How can one binding surface satisfy exposed acids, free backbone groups and small hydrophobic patches at once? That is the problem at this site on a DUF6824 domain-containing protein from Skeletonema marinoi, where polar loops lie beside helices that mix greasy and charged side chains.

Target sequence: MPPPTPIHPPFDNTVDVILRGESGYNVQRSAGNVTFRDVCITLRTSVKAKRLNEDKKKKMCREVMKAITCEGGRFVEYNGTNYVELLDDVALPIIFNQED

The starting binder is an antibody Fv: VH: EVQLQESGPSLVKPSQTLSLTCSVTGDSETIGYHSWIRKFPGNKLEYMGYITYGGRTNYHPSLKSRISITRDTSKNQHYLQLSSVTTEDTATYYCANRSLDYWGEGTLVTVSA VL: DIVLTQSPATLSVTPGDSVSLSCRASQSVDFMLHWYQQKSHESPRLLIKYSSRLYSGIPSRFSGSGSGTDFTLSINSVETEDFGMYFCQQSYSYPKTFGGGTKLEIK

Backbone model:
């Protein structure tokens, strides 16, 4: 099977959010991931409850995704050869598990 | 310290193309995403569009037919071109980073016959 | 486009007064509302990110609150350097938009 085509426009670690990175890559230093964490922290600290029910957590995750994509960011993963963009229904579960 | 500076002509005739350059100094890796904003007479601000470090652009819908944002990463510069200008395009033009926390000084561009 | 309506258009105060500036969005922008100050002949200065997060280096007399459609910027004990224009800006939906501004001026 040929490898998936790289995303277009090309991967840009200053705006794209790496959900699954290349082994050994420190995703926490990329500007895209710094912005992602900042948005997540801001949204989570605006909520008084220590725990969220599943529906509220999913809503929060969609709001985070919208905040990133509104500014031109994409949610991506490394597939062993290239970074590829994740569809919303693939990215949301990954973000959902990270919010815990 | 990151600094942004706009440059270009201050006077442009109607129907011409307005061309501006934004030069970035300091840590340019943190502001690889570049925005253009303009402030009209009367203090109205309009977000014009952006370009990412990878070259992806997005433009305000009202400007999409006339605007082009490009960049040269080797010079740490990005460029605004706005074609077919009218007097309604008279404004102070700013460049800024993604978060809009670093802005250039702004440059007034007057469109007049 | 999401329209941000700021009120009042002009607010005249004496230094030492505490004030509140309003920004109302035409539809929900959740927490994605930011506040800027712009003095004459200067570039906008970011004050508040994400409705309520004070930007680094901004005096603690500035604070923000609200979510959804109604947002407030508060200045506790206005100082002479605080006079100028204040803008809200949303980054929830394309295209990003700014409010029309509130002028804070000396009484």
């Amino acid at each position: 099977m040929p490898p998936p085509t790289p995303i277009h426009p090309p991967f840009d670690n200053t705006v794209d959010v790496i959900l699954r990175g290349e082994s050994g890559y420190n995703v926490q230093r990329s500007a895209g991931n710094v912005t992602f964490r900042d948005v997540c922290i801001t949204l989570r600290t605006s909520v008084k409850a220590k725990r969220l029910n599943e529906d509220k957590k999913k809503k929060m995750c969609r709001e985070v995704m919208k905040a990133i994509t509104c500014e031109g960011g994409r949610f991506v993963e490394y597939n062993g050869t290239n970074y590829v963009e994740l569809l919303d229904d693939v990215a949301l579960p990954i973000i959902f598990n990270q919010e815990d | 310290e990151v600094q942004l500076q706009e440059s270009g002509p201050s006077l442009v005739k109607p129907s011409q193309t307005l061309s501006l350059t934004c030069s970035v100094t300091g840590d340019s890796e943190t502001i690889g995403y570049h925005s253009w904003i303009r402030k009209f007479p009367g203090n109205k601000l309009e977000y014009m569009g952006y370009i990412t470090y990878g070259g992806r652009t997005n433009y305000h819908p009202s400007l999409k037919s006339r605007i082009s944002i490009t960049r040269d990463t080797s010079k740490n510069q990005h460029y605004l071109q706005l074609s077919s200008v009218t007097t309604e395009d008279t404004a102070t033009y700013y460049c800024a980073n993604r978060s809009l926390d670093y802005w250039g000084e702004g440059t007034l561009v007057t469109v007049s016959a | 486009d999401i329209v941000l309506t700021q009120s009042p258009a002009t607010l005249s105060v004496t230094p030492g007064d505490s004030v509140s500036l309003s920004c109302r969005a035409s539809q929900s922008v959740d927490f994605m509302l930011h506040w800027y100050q712009q003095k004459s002949h200067e570039s906008p200065r970011l004050l508040i990110k994400y409705s309520s997060r004070l930007y680094s280096g901004i005096p603690s007399r500035f604070s923000g609150s609200g979510s959804g459609t109604d947002f407030t910027l508060s200045i506790n004990s206005v100082e002479t350097e605080d006079f100028g224009m204040y803008f809200c800006q949303q980054s929830y939906s394309y295209p990003k938009t700014f409010g029309g501004g509130t002028k804070l001026e000396i009484k």

Numbering runs sequentially along each chain, and binder residues are marked heavy or light. All structures here are models, and the effects on binding are estimates that no experiment has checked. Each mutant is made from, and compared with, the best design so far, called the incumbent.

## Mutant 1

What does light Lys49His do in the framework? The predicted effect is negative, so the starting design remains the incumbent. The lysine only grazes target Asp38, yet the mutant cannot be placed reliably on the target. So faint a contact does not explain the loss.

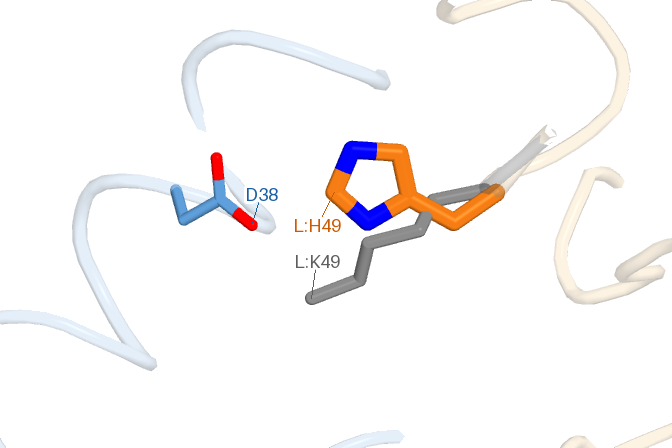
Light Lys49His is overlaid on the earlier pose near target Asp38, with the old side chain gray, the new one orange and the target blue. Here and below, any dashes link polar atoms that lie close in one sampled model; the discussion ignores those that don't recur across predictions.

## Mutant 2

How does heavy Arg56Val/light Phe31Asp fare? It underperforms in silico and is dropped. In CDR-H2, heavy Arg56 lies against target Pro9, forms a salt bridge with Asp16 and hydrogen-bonds to the Gly72 backbone, despite the like charge of target Arg74 nearby. In CDR-L1, light Phe31 rests on target Leu43. Valine cannot supply those polar bonds, and aspartate is a poor partner for leucine. The mutant has no dependable pose, and either edit could be responsible.

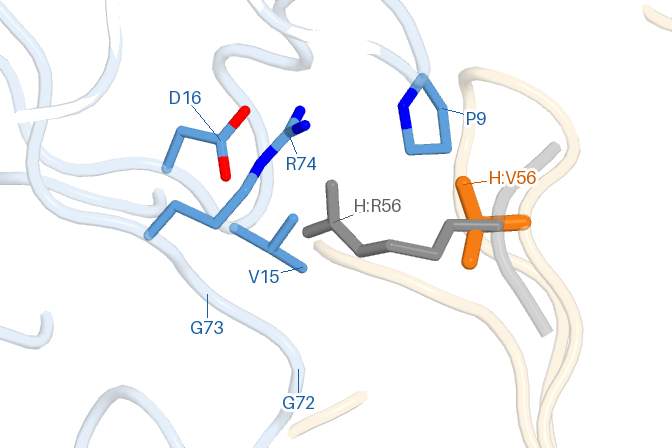
Heavy Arg56Val is shown with target Pro9, Asp16, Gly72 and Arg74.

## Mutant 3

And what about light Lys49Asn? Predicted affinity is lower, and the lysine stays. As with histidine, the model finds no convincing placement. Both replacements give up a long, positively charged side chain near target Asp38, so charge may matter more than the slight contact suggests.

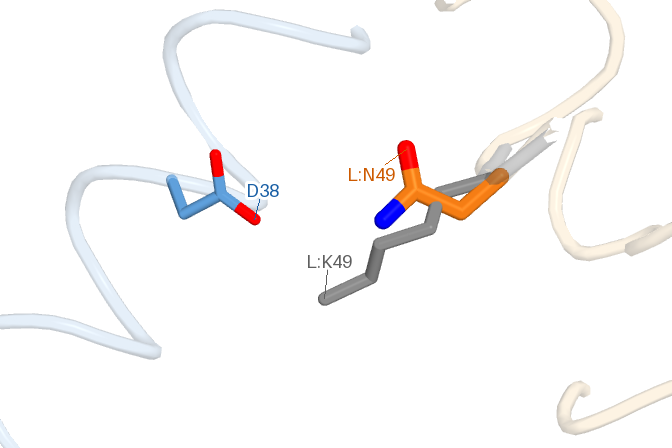
Light Lys49Asn is overlaid on the earlier pose beside target Asp38.

## Mutant 4

What follows from heavy Tyr53Gly in CDR-H2? The predicted effect is strongly positive, and this mutant becomes the incumbent. The tyrosine leans on target Thr14, whereas the glycine hydrogen-bonds to it through the backbone. Heavy Arg56 also gains a salt bridge with target Asp12. Removing the ring probably lets the two loops fit more closely, exchanging side-chain packing for polar bonds.

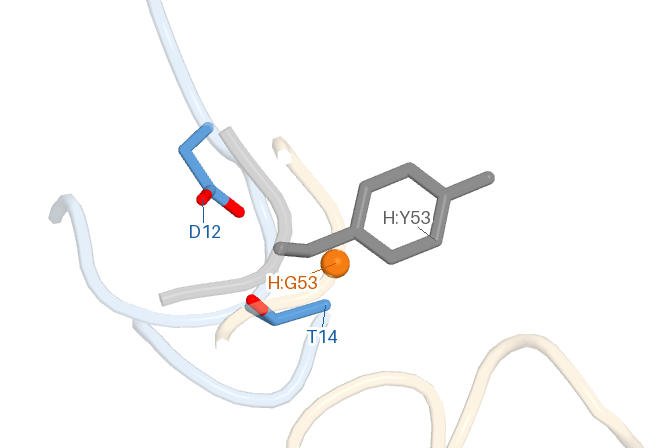
Heavy Tyr53Gly is shown with target Asp12 and Thr14.

## Mutant 5

Does light Tyr94Met in CDR-L3 make a difference? Predicted affinity is about the same, and the incumbent stands. Ring and flexible chain alike only brush target Cys70, so there appears to be little to gain or lose.

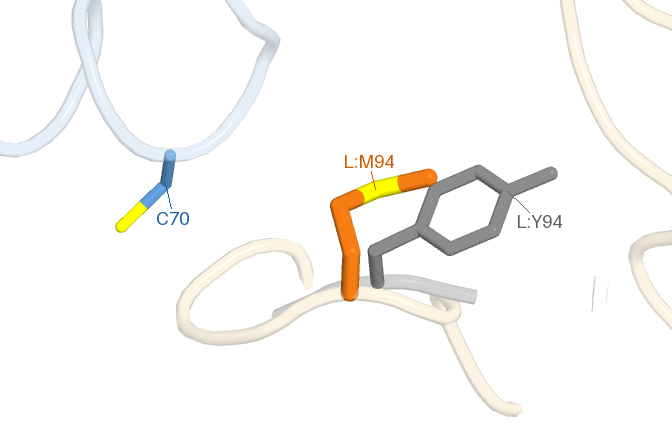
Light Tyr94Met is shown beside target Cys70.

## Mutant 6

What happens with heavy Tyr33Leu/light Phe31Asp? The pair performs on a par with the incumbent in silico and is not kept. In CDR-H1, leucine preserves the tyrosine's packing on target Val15 and adds Glu71. Light Asp31 trades contact with target Leu43 for a salt bridge to Lys59, but presses against the like-charged Glu63. Meanwhile heavy Tyr50 meets target Glu71, and light Tyr50 takes up Leu43. Gains and costs may cancel.

The tolerance of aspartate here casts suspicion on heavy Arg56Val in mutant 2, although the accompanying edits differ.

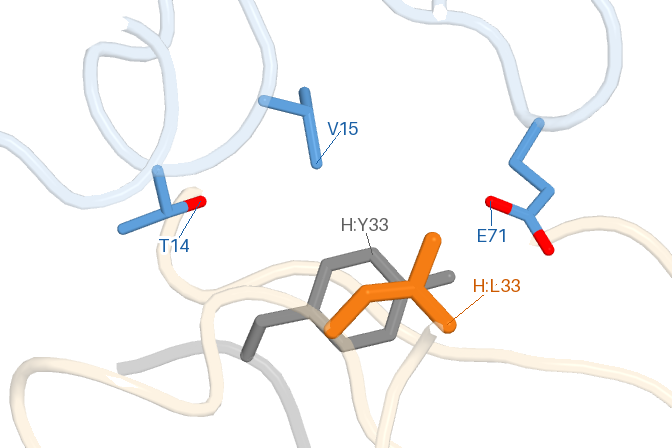
Heavy Tyr33Leu is shown with target Thr14, Val15 and Glu71.

## Mutant 7

Where does heavy Gly53Leu/Arg98Thr lead? Predicted affinity is lower, and both edits are discarded. In CDR-H3, heavy Arg98 forms a salt bridge with target Glu71, hydrogen-bonds to the Thr14 backbone and packs against Val15 and Thr35. The short, neutral threonine scarcely reaches Val15 and Glu71. Heavy Leu53 packs on target Asp12 and Thr14, with its backbone bond now going to Asp12 instead of Thr14. Several contacts elsewhere disappear. Losing the arginine seems the likelier cause, but neither edit is tested alone.

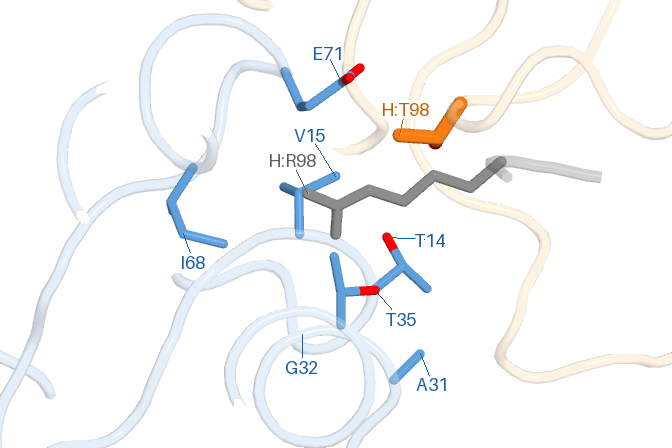
Heavy Arg98Thr is shown with target Thr14, Val15, Thr35 and Glu71.

## Mutant 8

How is light Ser93Gly received in CDR-L3? The predicted effect is neutral, so the serine stays. Its glancing contact with target Cys70 vanishes, and light Met32 slips off target Lys66. Neither contact seems to carry much weight here.

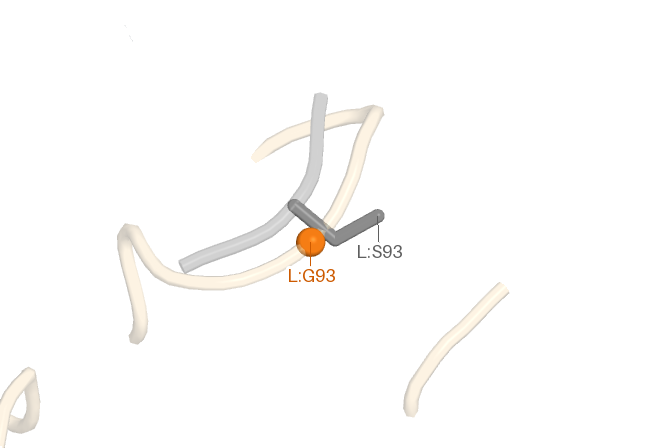
Light Ser93Gly is shown with no target residue close enough to draw.

## Mutant 9

What comes of heavy Gly32His/light Met32Leu? The pair outperforms the incumbent in silico and replaces it. In CDR-H1, histidine grazes target Thr14 just as glycine does. In CDR-L1, leucine covers the same target Lys66 and Ala67 as methionine.

The differences lie elsewhere. Heavy Tyr50 packs on target Glu71, and light Asp30 gains a salt bridge with target Lys59 and contact with Glu63, while light Phe31 leaves target Leu43. A subtle reseating may explain the gain, which cannot be assigned to either edit.

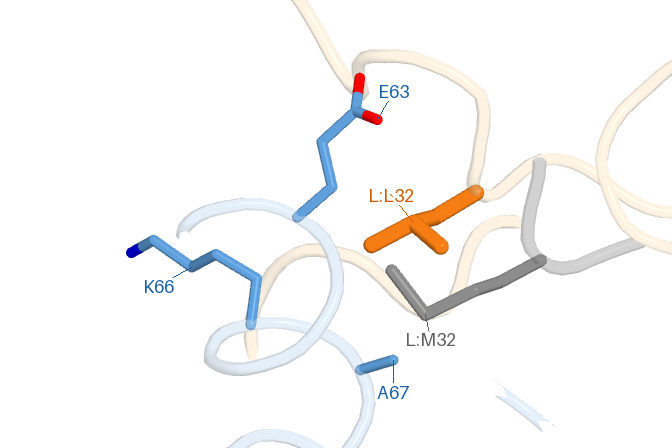
Light Met32Leu is shown with target Glu63, Lys66 and Ala67.

## Mutant 10

What does light Arg53Gln bring to CDR-L2? Predicted affinity is higher, making this the new incumbent. The arginine, paired with target Asp38 in the starting design, by now only rests on Thr42. Glutamine packs against target Thr42 and Thr45 and hydrogen-bonds to Ser46 and the Thr42 backbone. Light Tyr50 adds a backbone bond to target Ser46, and light Leu32 reaches target Leu43. A neutral amide, able to donate and accept hydrogen bonds, plausibly suits this hydroxyl-rich helix better than an unpaired charge.

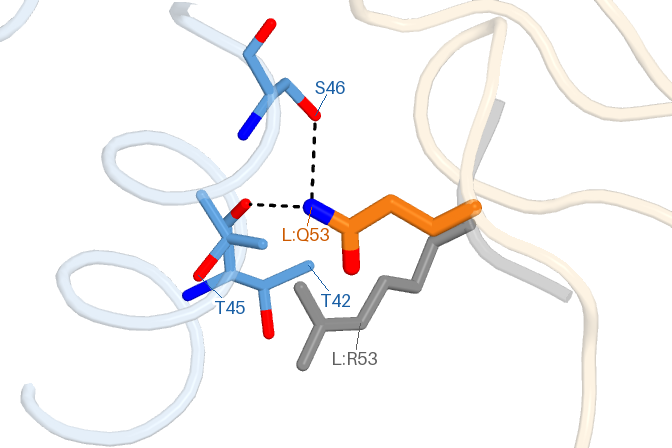
Light Arg53Gln is shown with target Thr42, Thr45 and Ser46.

## Mutant 11

How does heavy Tyr50Asn in CDR-H2 compare? It underperforms in silico, and the tyrosine is retained. The ring lies on target Glu71, and the residue hydrogen-bonds to the Gly72 backbone. Asparagine makes no lasting contact, probably because it is too short.

The binder also shifts. Heavy Tyr33 loses its packing and its bond to the backbone of target Glu71, and heavy Gly54 loses its bond to target Thr14. A new hydrogen bond from heavy Tyr33 to target Glu71, and packing of light Phe31 on target Leu43 and Glu63, apparently do not compensate.

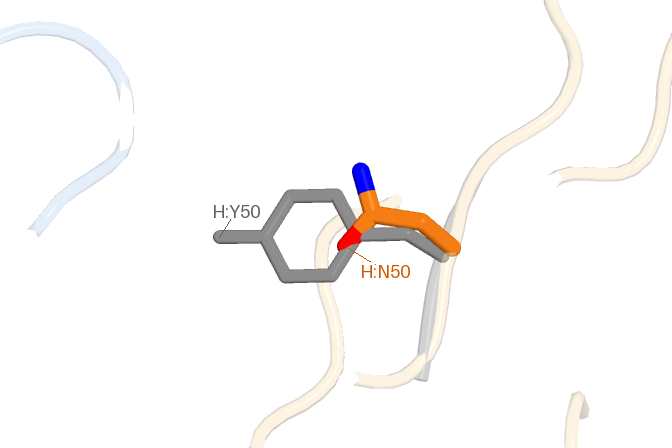
Heavy Tyr50Asn is shown with the old binder overlaid on the new pose and no target residue close enough to draw.

## Mutant 12

What is the result of light Asp30Gly/Ser91Met? The predicted effect is positive, and both edits enter the incumbent. In CDR-L1, glycine gives up the aspartate's salt bridge with target Lys59 but also removes a negative charge pressed against Glu63. Light Phe31 now bonds to that target glutamate through its backbone, and light Leu32 packs against it.

In CDR-L3, serine merely skims target Lys66, Ala67 and Cys70, whereas the longer methionine settles on Ala67 and Glu71. Relieved repulsion and a better-filled space could both contribute.

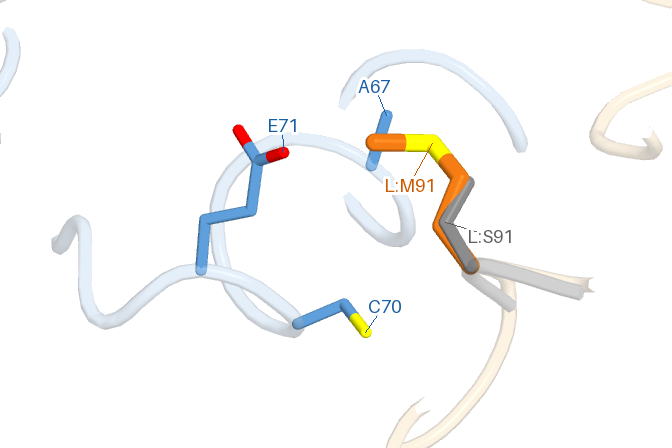
Light Ser91Met is shown with target Ala67, Cys70 and Glu71.

## Mutant 13

Does light Ser93Asp change the picture? Predicted affinity holds level, and the edit is left behind. Where serine brushes target Cys70, aspartate forms a salt bridge with target Lys66. An ion pair at the rim may barely repay the cost of displacing water from its charges.

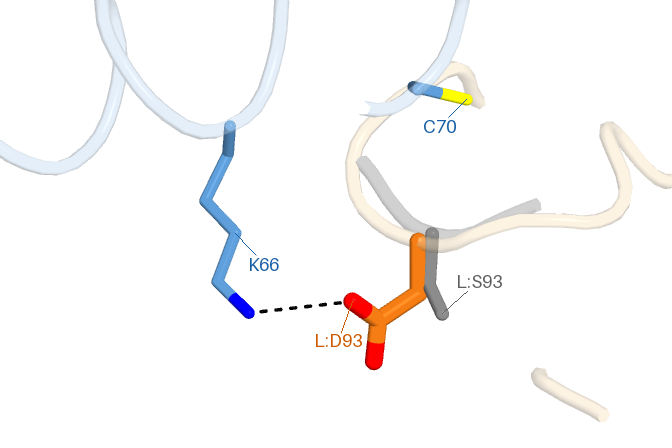
Light Ser93Asp is shown with target Lys66 and Cys70.

## Mutant 14

How about heavy Ile31Ser/light Tyr94Arg? It ties with the incumbent in silico and is not adopted. At heavy position 31 in CDR-H1, neither residue holds a contact. Light Tyr94 now packs on target Cys70, and arginine does likewise while adding a hydrogen bond to the Thr69 backbone. Together with mutant 5, this suggests a permissive position.

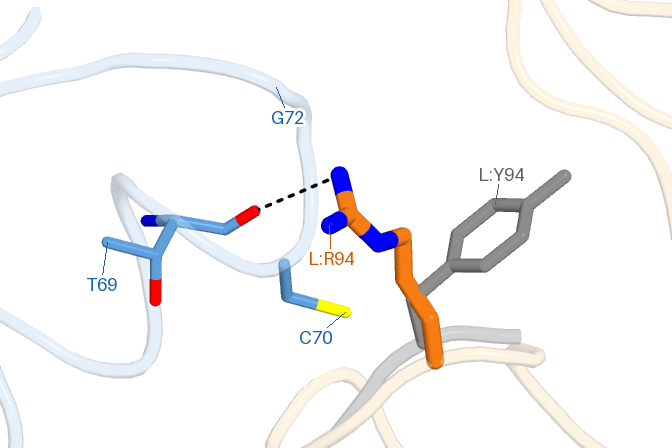
Light Tyr94Arg is shown with target Thr69, Cys70 and Gly72.

## Mutant 15

What does light Phe31Leu do? The predicted effect is negligible, so phenylalanine remains. Both residues pack on target Ser46 and Val47 and hydrogen-bond through their backbone to Glu63, and leucine also reaches target Leu43. An aromatic ring appears unnecessary here.

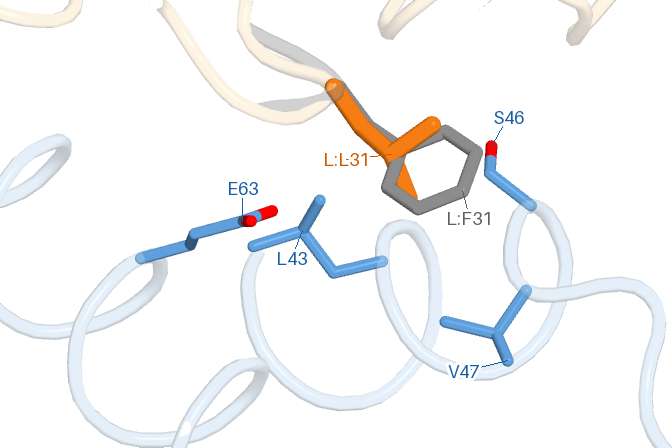
Light Phe31Leu is shown with target Leu43, Ser46, Val47 and Glu63.

## What the target wants

The best design overall is mutant 12, which carries heavy Gly32His/Tyr53Gly and light Asp30Gly/Met32Leu/Arg53Gln/Ser91Met. It far outperforms the starting design in silico, and its interface is modelled with confidence.

Final sequence: VH: EVQLQESGPSLVKPSQTLSLTCSVTGDSETIHYHSWIRKFPGNKLEYMGYITGGGRTNYHPSLKSRISITRDTSKNQHYLQLSSVTTEDTATYYCANRSLDYWGEGTLVTVSA VL: DIVLTQSPATLSVTPGDSVSLSCRASQSVGFLLHWYQQKSHESPRLLIKYSSQLYSGIPSRFSGSGSGTDFTLSINSVETEDFGMYFCQQMYSYPKTFGGGTKLEIK

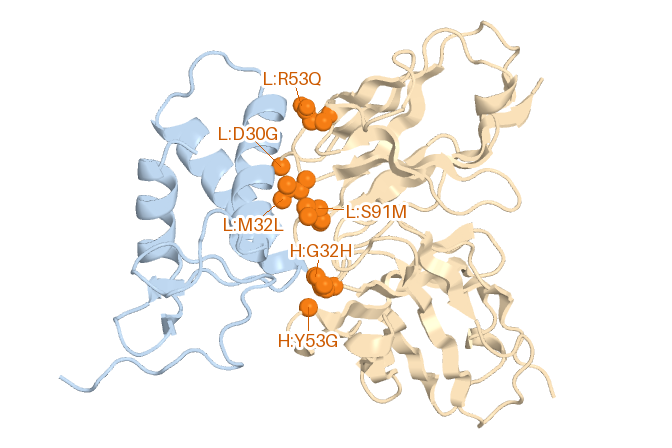
The whole final complex is shown with the target pale blue, the binder pale orange and side chains that differ from the start as orange spheres.

At the target's loops, the predictions favor glycine at heavy 53, whose backbone bonds to target Thr14, and arginine at heavy 56, which pairs with target Asp12 and Asp16. Around target Glu71, they favor positive charge from heavy Arg98 and light Lys96, with packing from heavy Tyr33 and Tyr50.

Along the helices, they favor a neutral amide at light 53 for target Thr42 and Ser46, beside the packing of light Tyr50. Hydrophobic side chains at light 31, 32 and 91 cover target Val47, Leu43 and Ala67, though the support for light Leu32 and Met91 comes from paired edits. Light 93 and 94 tolerate variety without a predicted gain.

The predictions argue against tyrosine at heavy 53, shortening heavy Tyr50, and replacing light Lys49 with histidine or asparagine. More tentatively, they discourage removing either heavy-chain arginine at 56 or 98, or crowding target Glu63 with another acid.